Side-chain chemistry in a minibinder for histidine-containing phosphotransfer protein 1

How can a small protein cover a surface where greasy side chains lie among acidic, basic and neutral polar ones? This helical site on histidine-containing phosphotransfer protein 1, from a flowering plant, poses that problem for a 72-residue minibinder. All structures and binding effects described here come from computation rather than measurement.

Target sequence: MDLVQKQKSLQDYTKSLFLEGILDSQFLQLQQLQDESNPDFVSQVVTLFFQDSDRILNDLSLSLDQQVVDFKKVDPHVHQLKGSSSSIGAQRVKNACVVFRSFCEQQNVEACHRCLQQVKQEYYLVKNRLETLFKLEQQIVASGGMIPAVELGF

Starting binder: SLQKLLKFAEGLKDDIIEEYKEGQADPFLIRFFELMVEKIYASGNKEGIAIANKWIQEVEDEEKKYLERLAQ

The predicted pose of the binder on its target:
């Protein structure tokens, strides 16, 4: 696949992430902060997000596995993940956290278990998609190309 | 651009403050906000730096309120 075809594939892949609601316009704003003086900026921030999200999800799993669930411990973790996912534009993770918080407020343990599974599914989806995105970008840079701007086709 | 940096940093600041009101703020958001402040400082723009310093103070003030609640 030549450089132009790789660049088109990256654009189509990135566009699909927005169309599926996996990423929102906040991610585009994050990309626009990356430049030649800070070429790894997006991947640096996303890596911090992965490390943080892995920690939070582990803590949530432990908290919900308790015999008596302490929602004063659960809700702040969900709130943190909502905030961090919002900051990088991980829209489906953020939205799943909003739902999760509503069931924490109701103290509905069974619904919170289902919400944790949904948040995990959305998180590992976006993690896989972003890791693929960075691999495609690395292939283009290794070929001497530039990463093209994302066109959303409005 | 500086305007994009400021807009993004403001969003992070608002999220950090909201998290302190709910409990301890996420270290990820704090580190991300600090990175944005470094970029704003590197711009050398006097007005942008003044705004960033105001936001740092707002975050620190909210952290202080959180720590006072923990001590009670």
């Amino acid at each position: 696949m030549d450089l132009v075809q790789k660049q088109k594939s990256l654009q189509d892949y990135t566009k699909s992430l927005f169309l599926e609601g996996i990423l929102d316009s906040q991610f585009l704003q994050l990309q626009q902060l990356q430049d030649e003086s800070n070429p790894d900026f997006v991947s640096q921030v996303v890596t911090l997000f992965f490390q943080d999200s892995d920690r939070i999800l582990n803590d949530l799993s432990l908290s919900l596995d308790q015999q008596v669930v302490d929602f004063k411990k659960v809700d702040p973790h969900v709130h943190q993940l909502k905030g961090s996912s919002s900051s990088i534009g991980a829209q489906r993770v953020k939205n799943a956290c909003v739902v999760f918080r509503s069931f924490c407020e109701q103290q509905n343990v069974e619904a919170c278990h289902r919400c944790l599974q949904q948040v995990k599914q959305e998180y590992y989806l976006v993690k896989n998609r972003l890791e693929t995105l960075f691999k495609l970008e690395q292939q283009i840079v290794a070929s001497g190309g530039m990463i093209p701007a994302v066109e959303l086709g409005f | 651009s500086l305007q994009k940096l400021l807009k993004f940093a403001e969003g992070l600041k608002d999220d950090i403050i909201e998290e302190y009101k709910e409990g301890q703020a996420d270290p990820f958001l704090i580190r991300f906000f600090e990175l944005m402040v470094e970029k704003i400082y590197a711009s050398g723009n006097k007005e942008g730096i003044a705004i960033a310093n105001k936001w740092i103070q707002e975050v620190e003030d909210e952290e202080k309120k959180y720590l006072e609640r923990l001590a009670q």

Each trial makes one mutation in the current lead, which at first is the starting binder.

Q: What does E18T, in the binder's first helix, do?

A: Computed binding stays about level. The glutamate rests against target H79, while threonine finds no lasting partner, so that contact appears dispensable. The mutation is not kept.

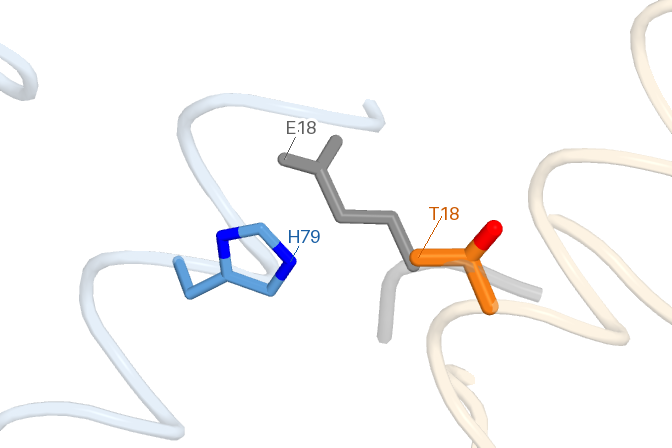
E18T is shown with the old side chain in gray, the new one in orange and target H79 in blue. These views use one predicted model apiece and draw its polar contacts as dashes; the text follows the consensus of the predictions, so the two can differ.

Q: How does F28H, in the second helix, fare?

A: Computed binding goes down sharply, and the binder keeps F28. The phenylalanine sits among target V45, L48, F49, D52 and S84. Histidine yields no reliable bound structure to inspect, but its smaller, more polar ring plausibly suits this largely hydrophobic pocket poorly.

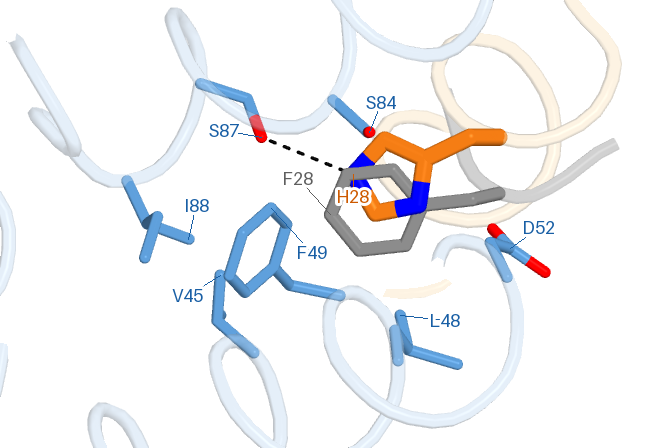
F28H is shown with target V45, L48, F49, D52 and S84.

Q: What follows from K7I, in the first helix?

A: The modelled interface is about as good as before. The lysine only grazes target Q29, and isoleucine makes no consistent contact, so little seems to be at stake. The current lead stands.

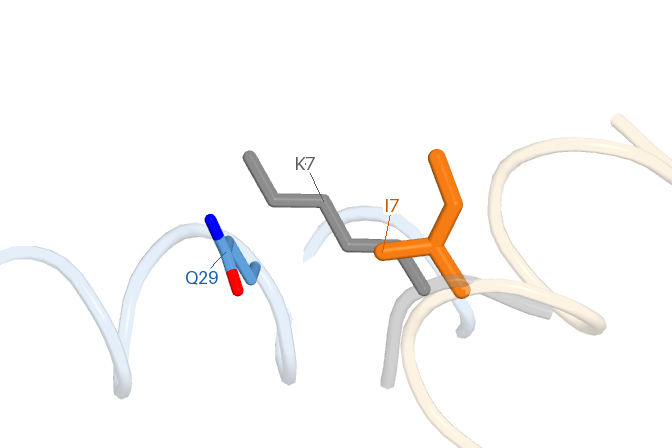
K7I is shown with target Q29.

Q: What is the effect of F32Q, in the second helix?

A: The modelled interface deteriorates greatly. Phenylalanine lies against target L30, V45 and S87. Glutamine retains V45 and hydrogen-bonds to S87 but loses L30, suggesting that a polar bond cannot repay the lost nonpolar packing. The binder keeps F32.

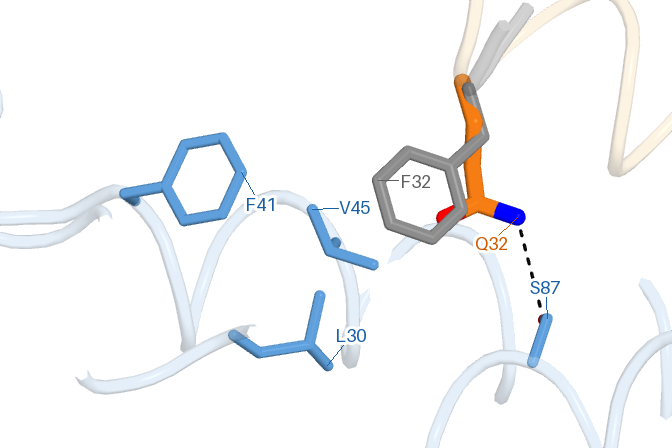
F32Q is shown with target L30, F41, V45 and S87.

Q: What happens with M36W, one turn further along?

A: Computed binding drops steeply, and the mutation is discarded. Methionine touches target L33, whereas the tryptophan variant cannot be placed with confidence. A bulky, rigid ring may not fit where a flexible chain does.

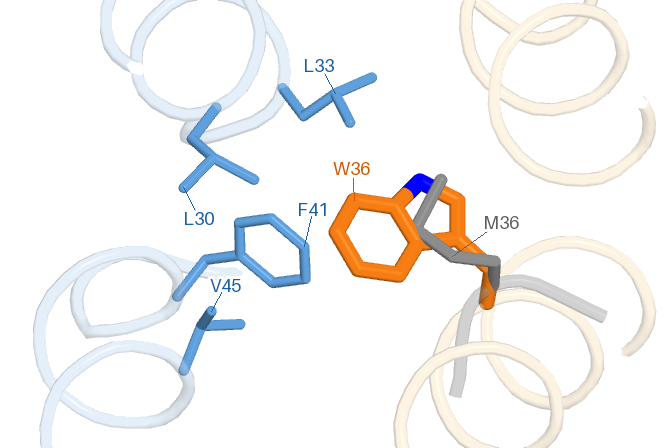
M36W is shown with target L30, L33, F41 and V45.

Q: How does F32M compare with the current lead?

A: Computed binding goes down, so binder F32 stays. Methionine still meets target V45 but gives up L30 and S87. Since it is also hydrophobic, the ring's shape and breadth probably matter as well as its greasiness.

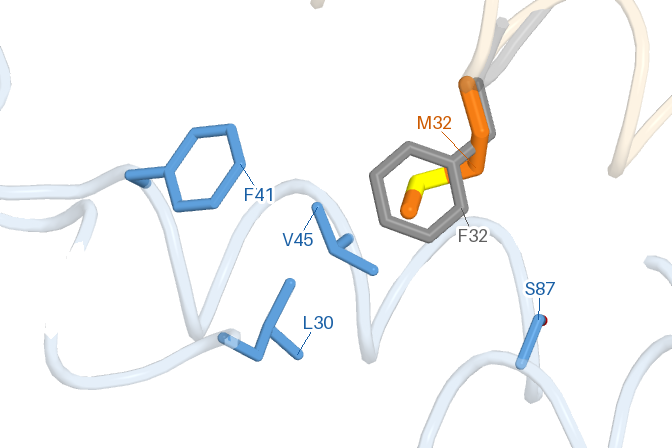
F32M is shown with target L30, F41, V45 and S87.

Q: What does P27W, at the start of the second helix, do?

A: Computed binding goes up, and this variant becomes the current lead. Proline merely brushes target R55, while tryptophan spreads over target L48, Q51 and D52. Covering more surface beside binder F28 is a likely reason, although contacts also shift elsewhere, including a new hydrogen bond from binder E19 to target H79.

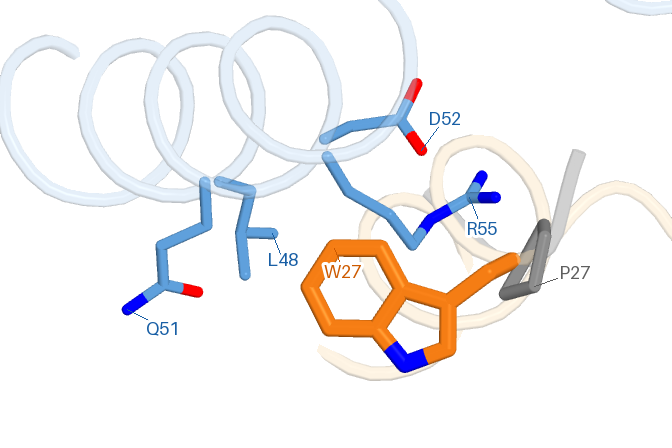
P27W is shown with target L48, Q51, D52 and R55.

Q: With binder W27 in place, how does F28K fare?

A: Computed binding falls a long way, and the current lead is unchanged. Here phenylalanine reaches target S87 and I88 as well as its earlier partners. The lysine variant has no dependable bound arrangement, perhaps because burying a charge among nonpolar side chains is costly.

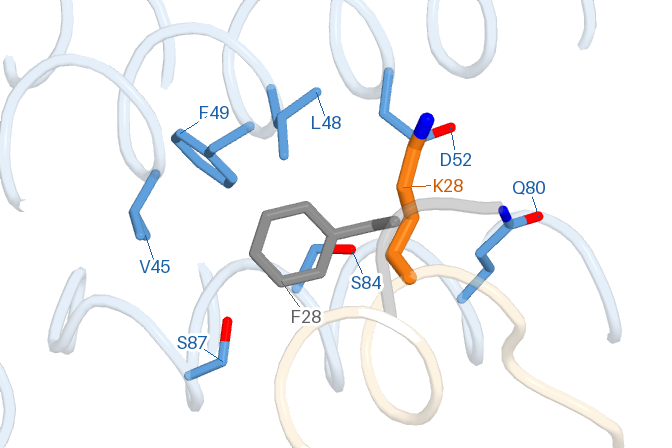
F28K is shown with target V45, L48, F49, D52 and S84.

Q: What comes of D26N, in the loop between the binder's helices?

A: The modelled interface improves, and D26N joins P27W in the current lead. Aspartate holds a negative charge near the acidic target D52. Asparagine is similar in size but neutral, and it lies against target Q80 and hydrogen-bonds to its backbone. Both the relief of repulsion and the new bond may contribute.

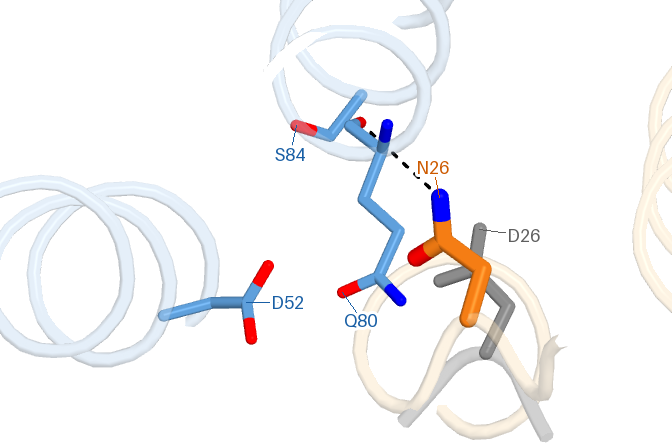
D26N is shown with target D52, Q80 and S84.

Q: What about Q24K, in the same loop?

A: Computed binding goes down heavily, so the binder retains Q24. Glutamine contacts target P76 and Q80 and hydrogen-bonds to H79. Lysine still touches H79 but loses that bond and brings a positive charge near target R101, which probably repels it.

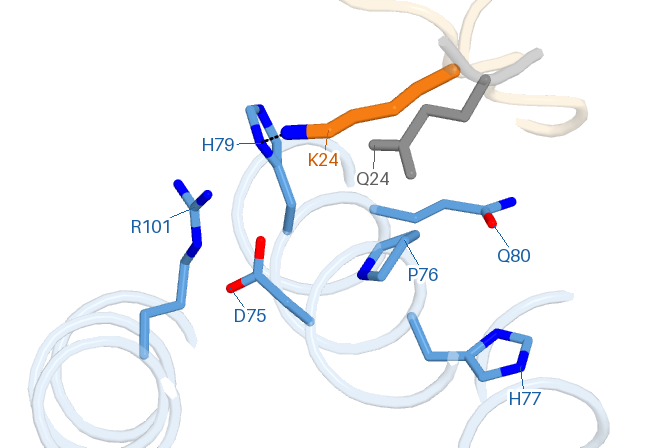
Q24K is shown with target P76, H79, Q80 and R101.

Q: What does R31K, in the second helix, change?

A: Computed binding hardly moves, and the mutation is not adopted. Arginine leans on target L48, which the shorter lysine scarcely reaches. With the charge preserved, that packing seems to count for little.

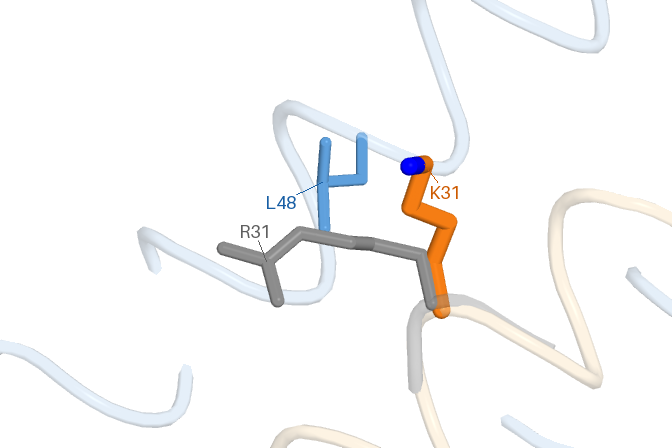
R31K is shown with target L48.

Q: How does the current lead respond to F28Q?

A: The modelled interface deteriorates severely. Glutamine gives up target V45, L48, F49 and I88, lying instead against D52, I56, Q80 and S84 and hydrogen-bonding to S53 and S84. These bonds apparently cannot replace a ring in the hydrophobic pocket. Binder L5 and F8 also lose contacts, and the mutation is dropped.

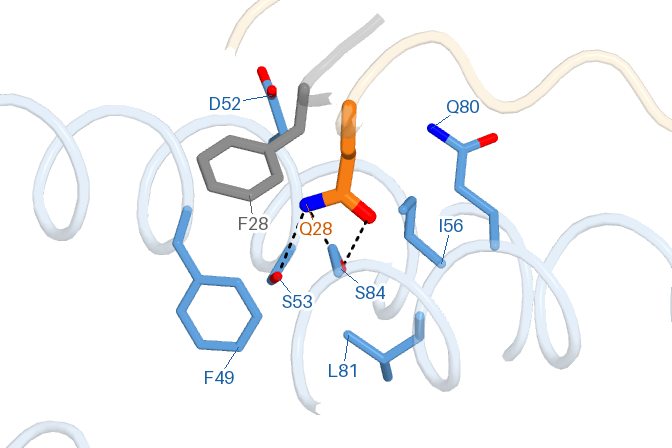
F28Q is shown with target D52, S53, I56, Q80 and S84.

Q: What is the result of F32L?

A: There is a large fall in computed binding, and the binder keeps F32. Leucine holds target V45 but not L30 or S87, and binder F28 loses its own contact with V45. Glutamine, methionine and leucine all miss target L30, which suggests that the ring's reach matters.

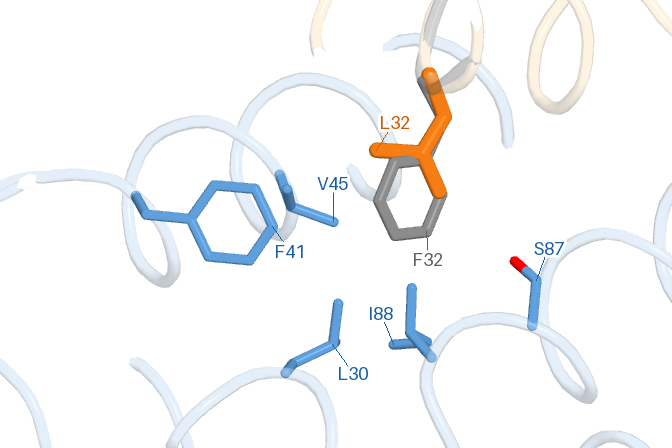
F32L is shown with target L30, F41, V45, S87 and I88.

Q: Where does Q24N leave the design?

A: Computed binding is essentially unchanged, as is the current lead. The shorter amide only skims target P76, H79 and Q80, with no hydrogen bond to H79. Because losing these contacts costs so little, the earlier penalty for Q24K more likely reflects its charge.

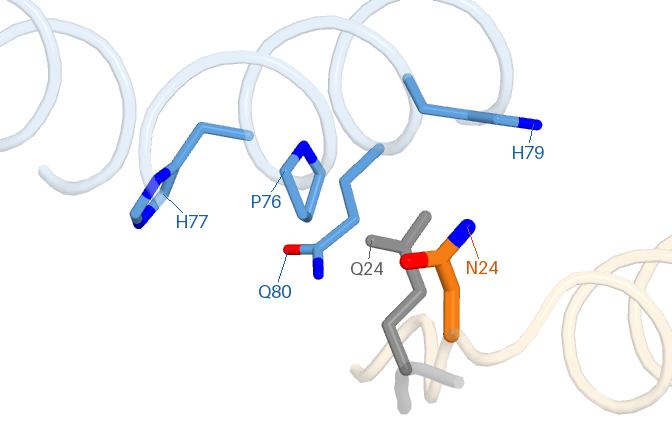
Q24N is shown with target P76, H77, H79 and Q80.

Q: What happens with F28E?

A: Computed binding goes down by a wide margin, and the mutation is set aside. Like glutamine, glutamate leaves the hydrophobic pocket for target D52, I56, Q80 and S84, hydrogen-bonding to S84. Its charge near D52 may add a penalty, but the loss of the phenyl ring is what all the replacements here share.

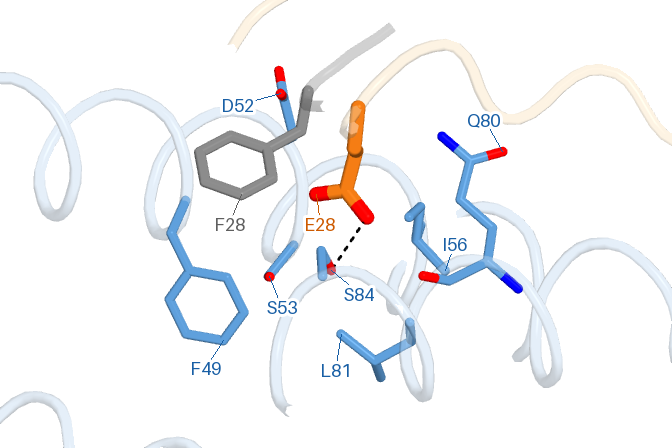
F28E is shown with target F49, D52, I56, Q80 and S84.

Q: What does E19F, in the first helix, do?

A: The modelled interface improves, and the mutation is kept. In the current lead, glutamate makes only glancing contact with target H79 and Q80. Phenylalanine settles against both and against target G83. Glycine has no side chain, so it plausibly leaves room for a flat ring to lie close to the helix.

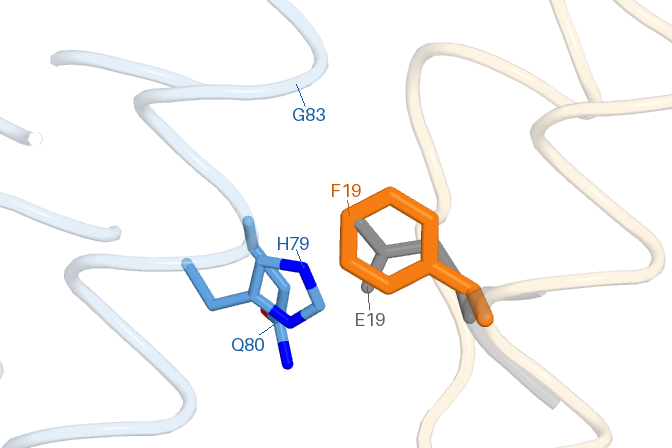
E19F is shown with target H79, Q80 and G83.

The best design overall is E19F/D26N/P27W. Its computed binding is far better than that of the starting binder, and its interface is predicted with confidence.

Final binder: SLQKLLKFAEGLKDDIIEFYKEGQANWFLIRFFELMVEKIYASGNKEGIAIANKWIQEVEDEEKKYLERLAQ

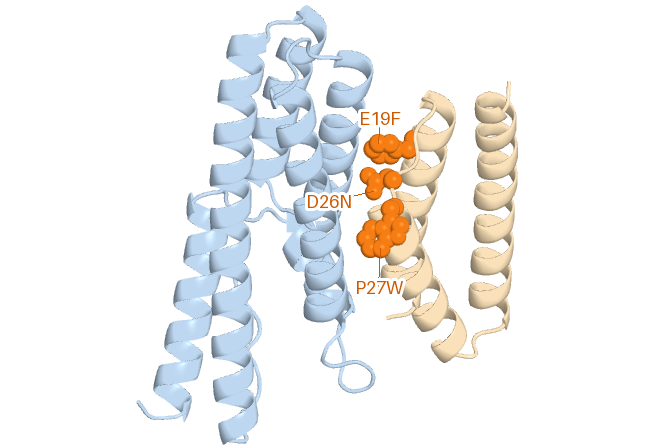
The final complex is shown with the target in pale blue, the binder in pale orange and the side chains of E19F/D26N/P27W as orange spheres.

The predictions favor a binder anchored by phenylalanines at positions 28 and 32. Binder F28 fills the pocket around target V45, L48, F49 and I88, while binder F32 spans target L30, V45 and S87. Methionine is preferred to tryptophan at binder position 36, beside target L33 and F41. Binder L5 and F8 also cover target L33, though no trial tests them.

Around this core, the predictions favor phenylalanine at binder position 19 and tryptophan at 27, although W27 is not among the final model's steady contacts, leaving its role less certain. In the binder's loop they favor neutral amides: asparagine at 26, and glutamine or asparagine at 24. They disfavor placing negative charge near target D52 or positive charge near target R101, and trading either anchoring ring for a polar side chain, even one that gains hydrogen bonds. At binder position 32, even the nonpolar methionine and leucine are predicted to fall short of the ring.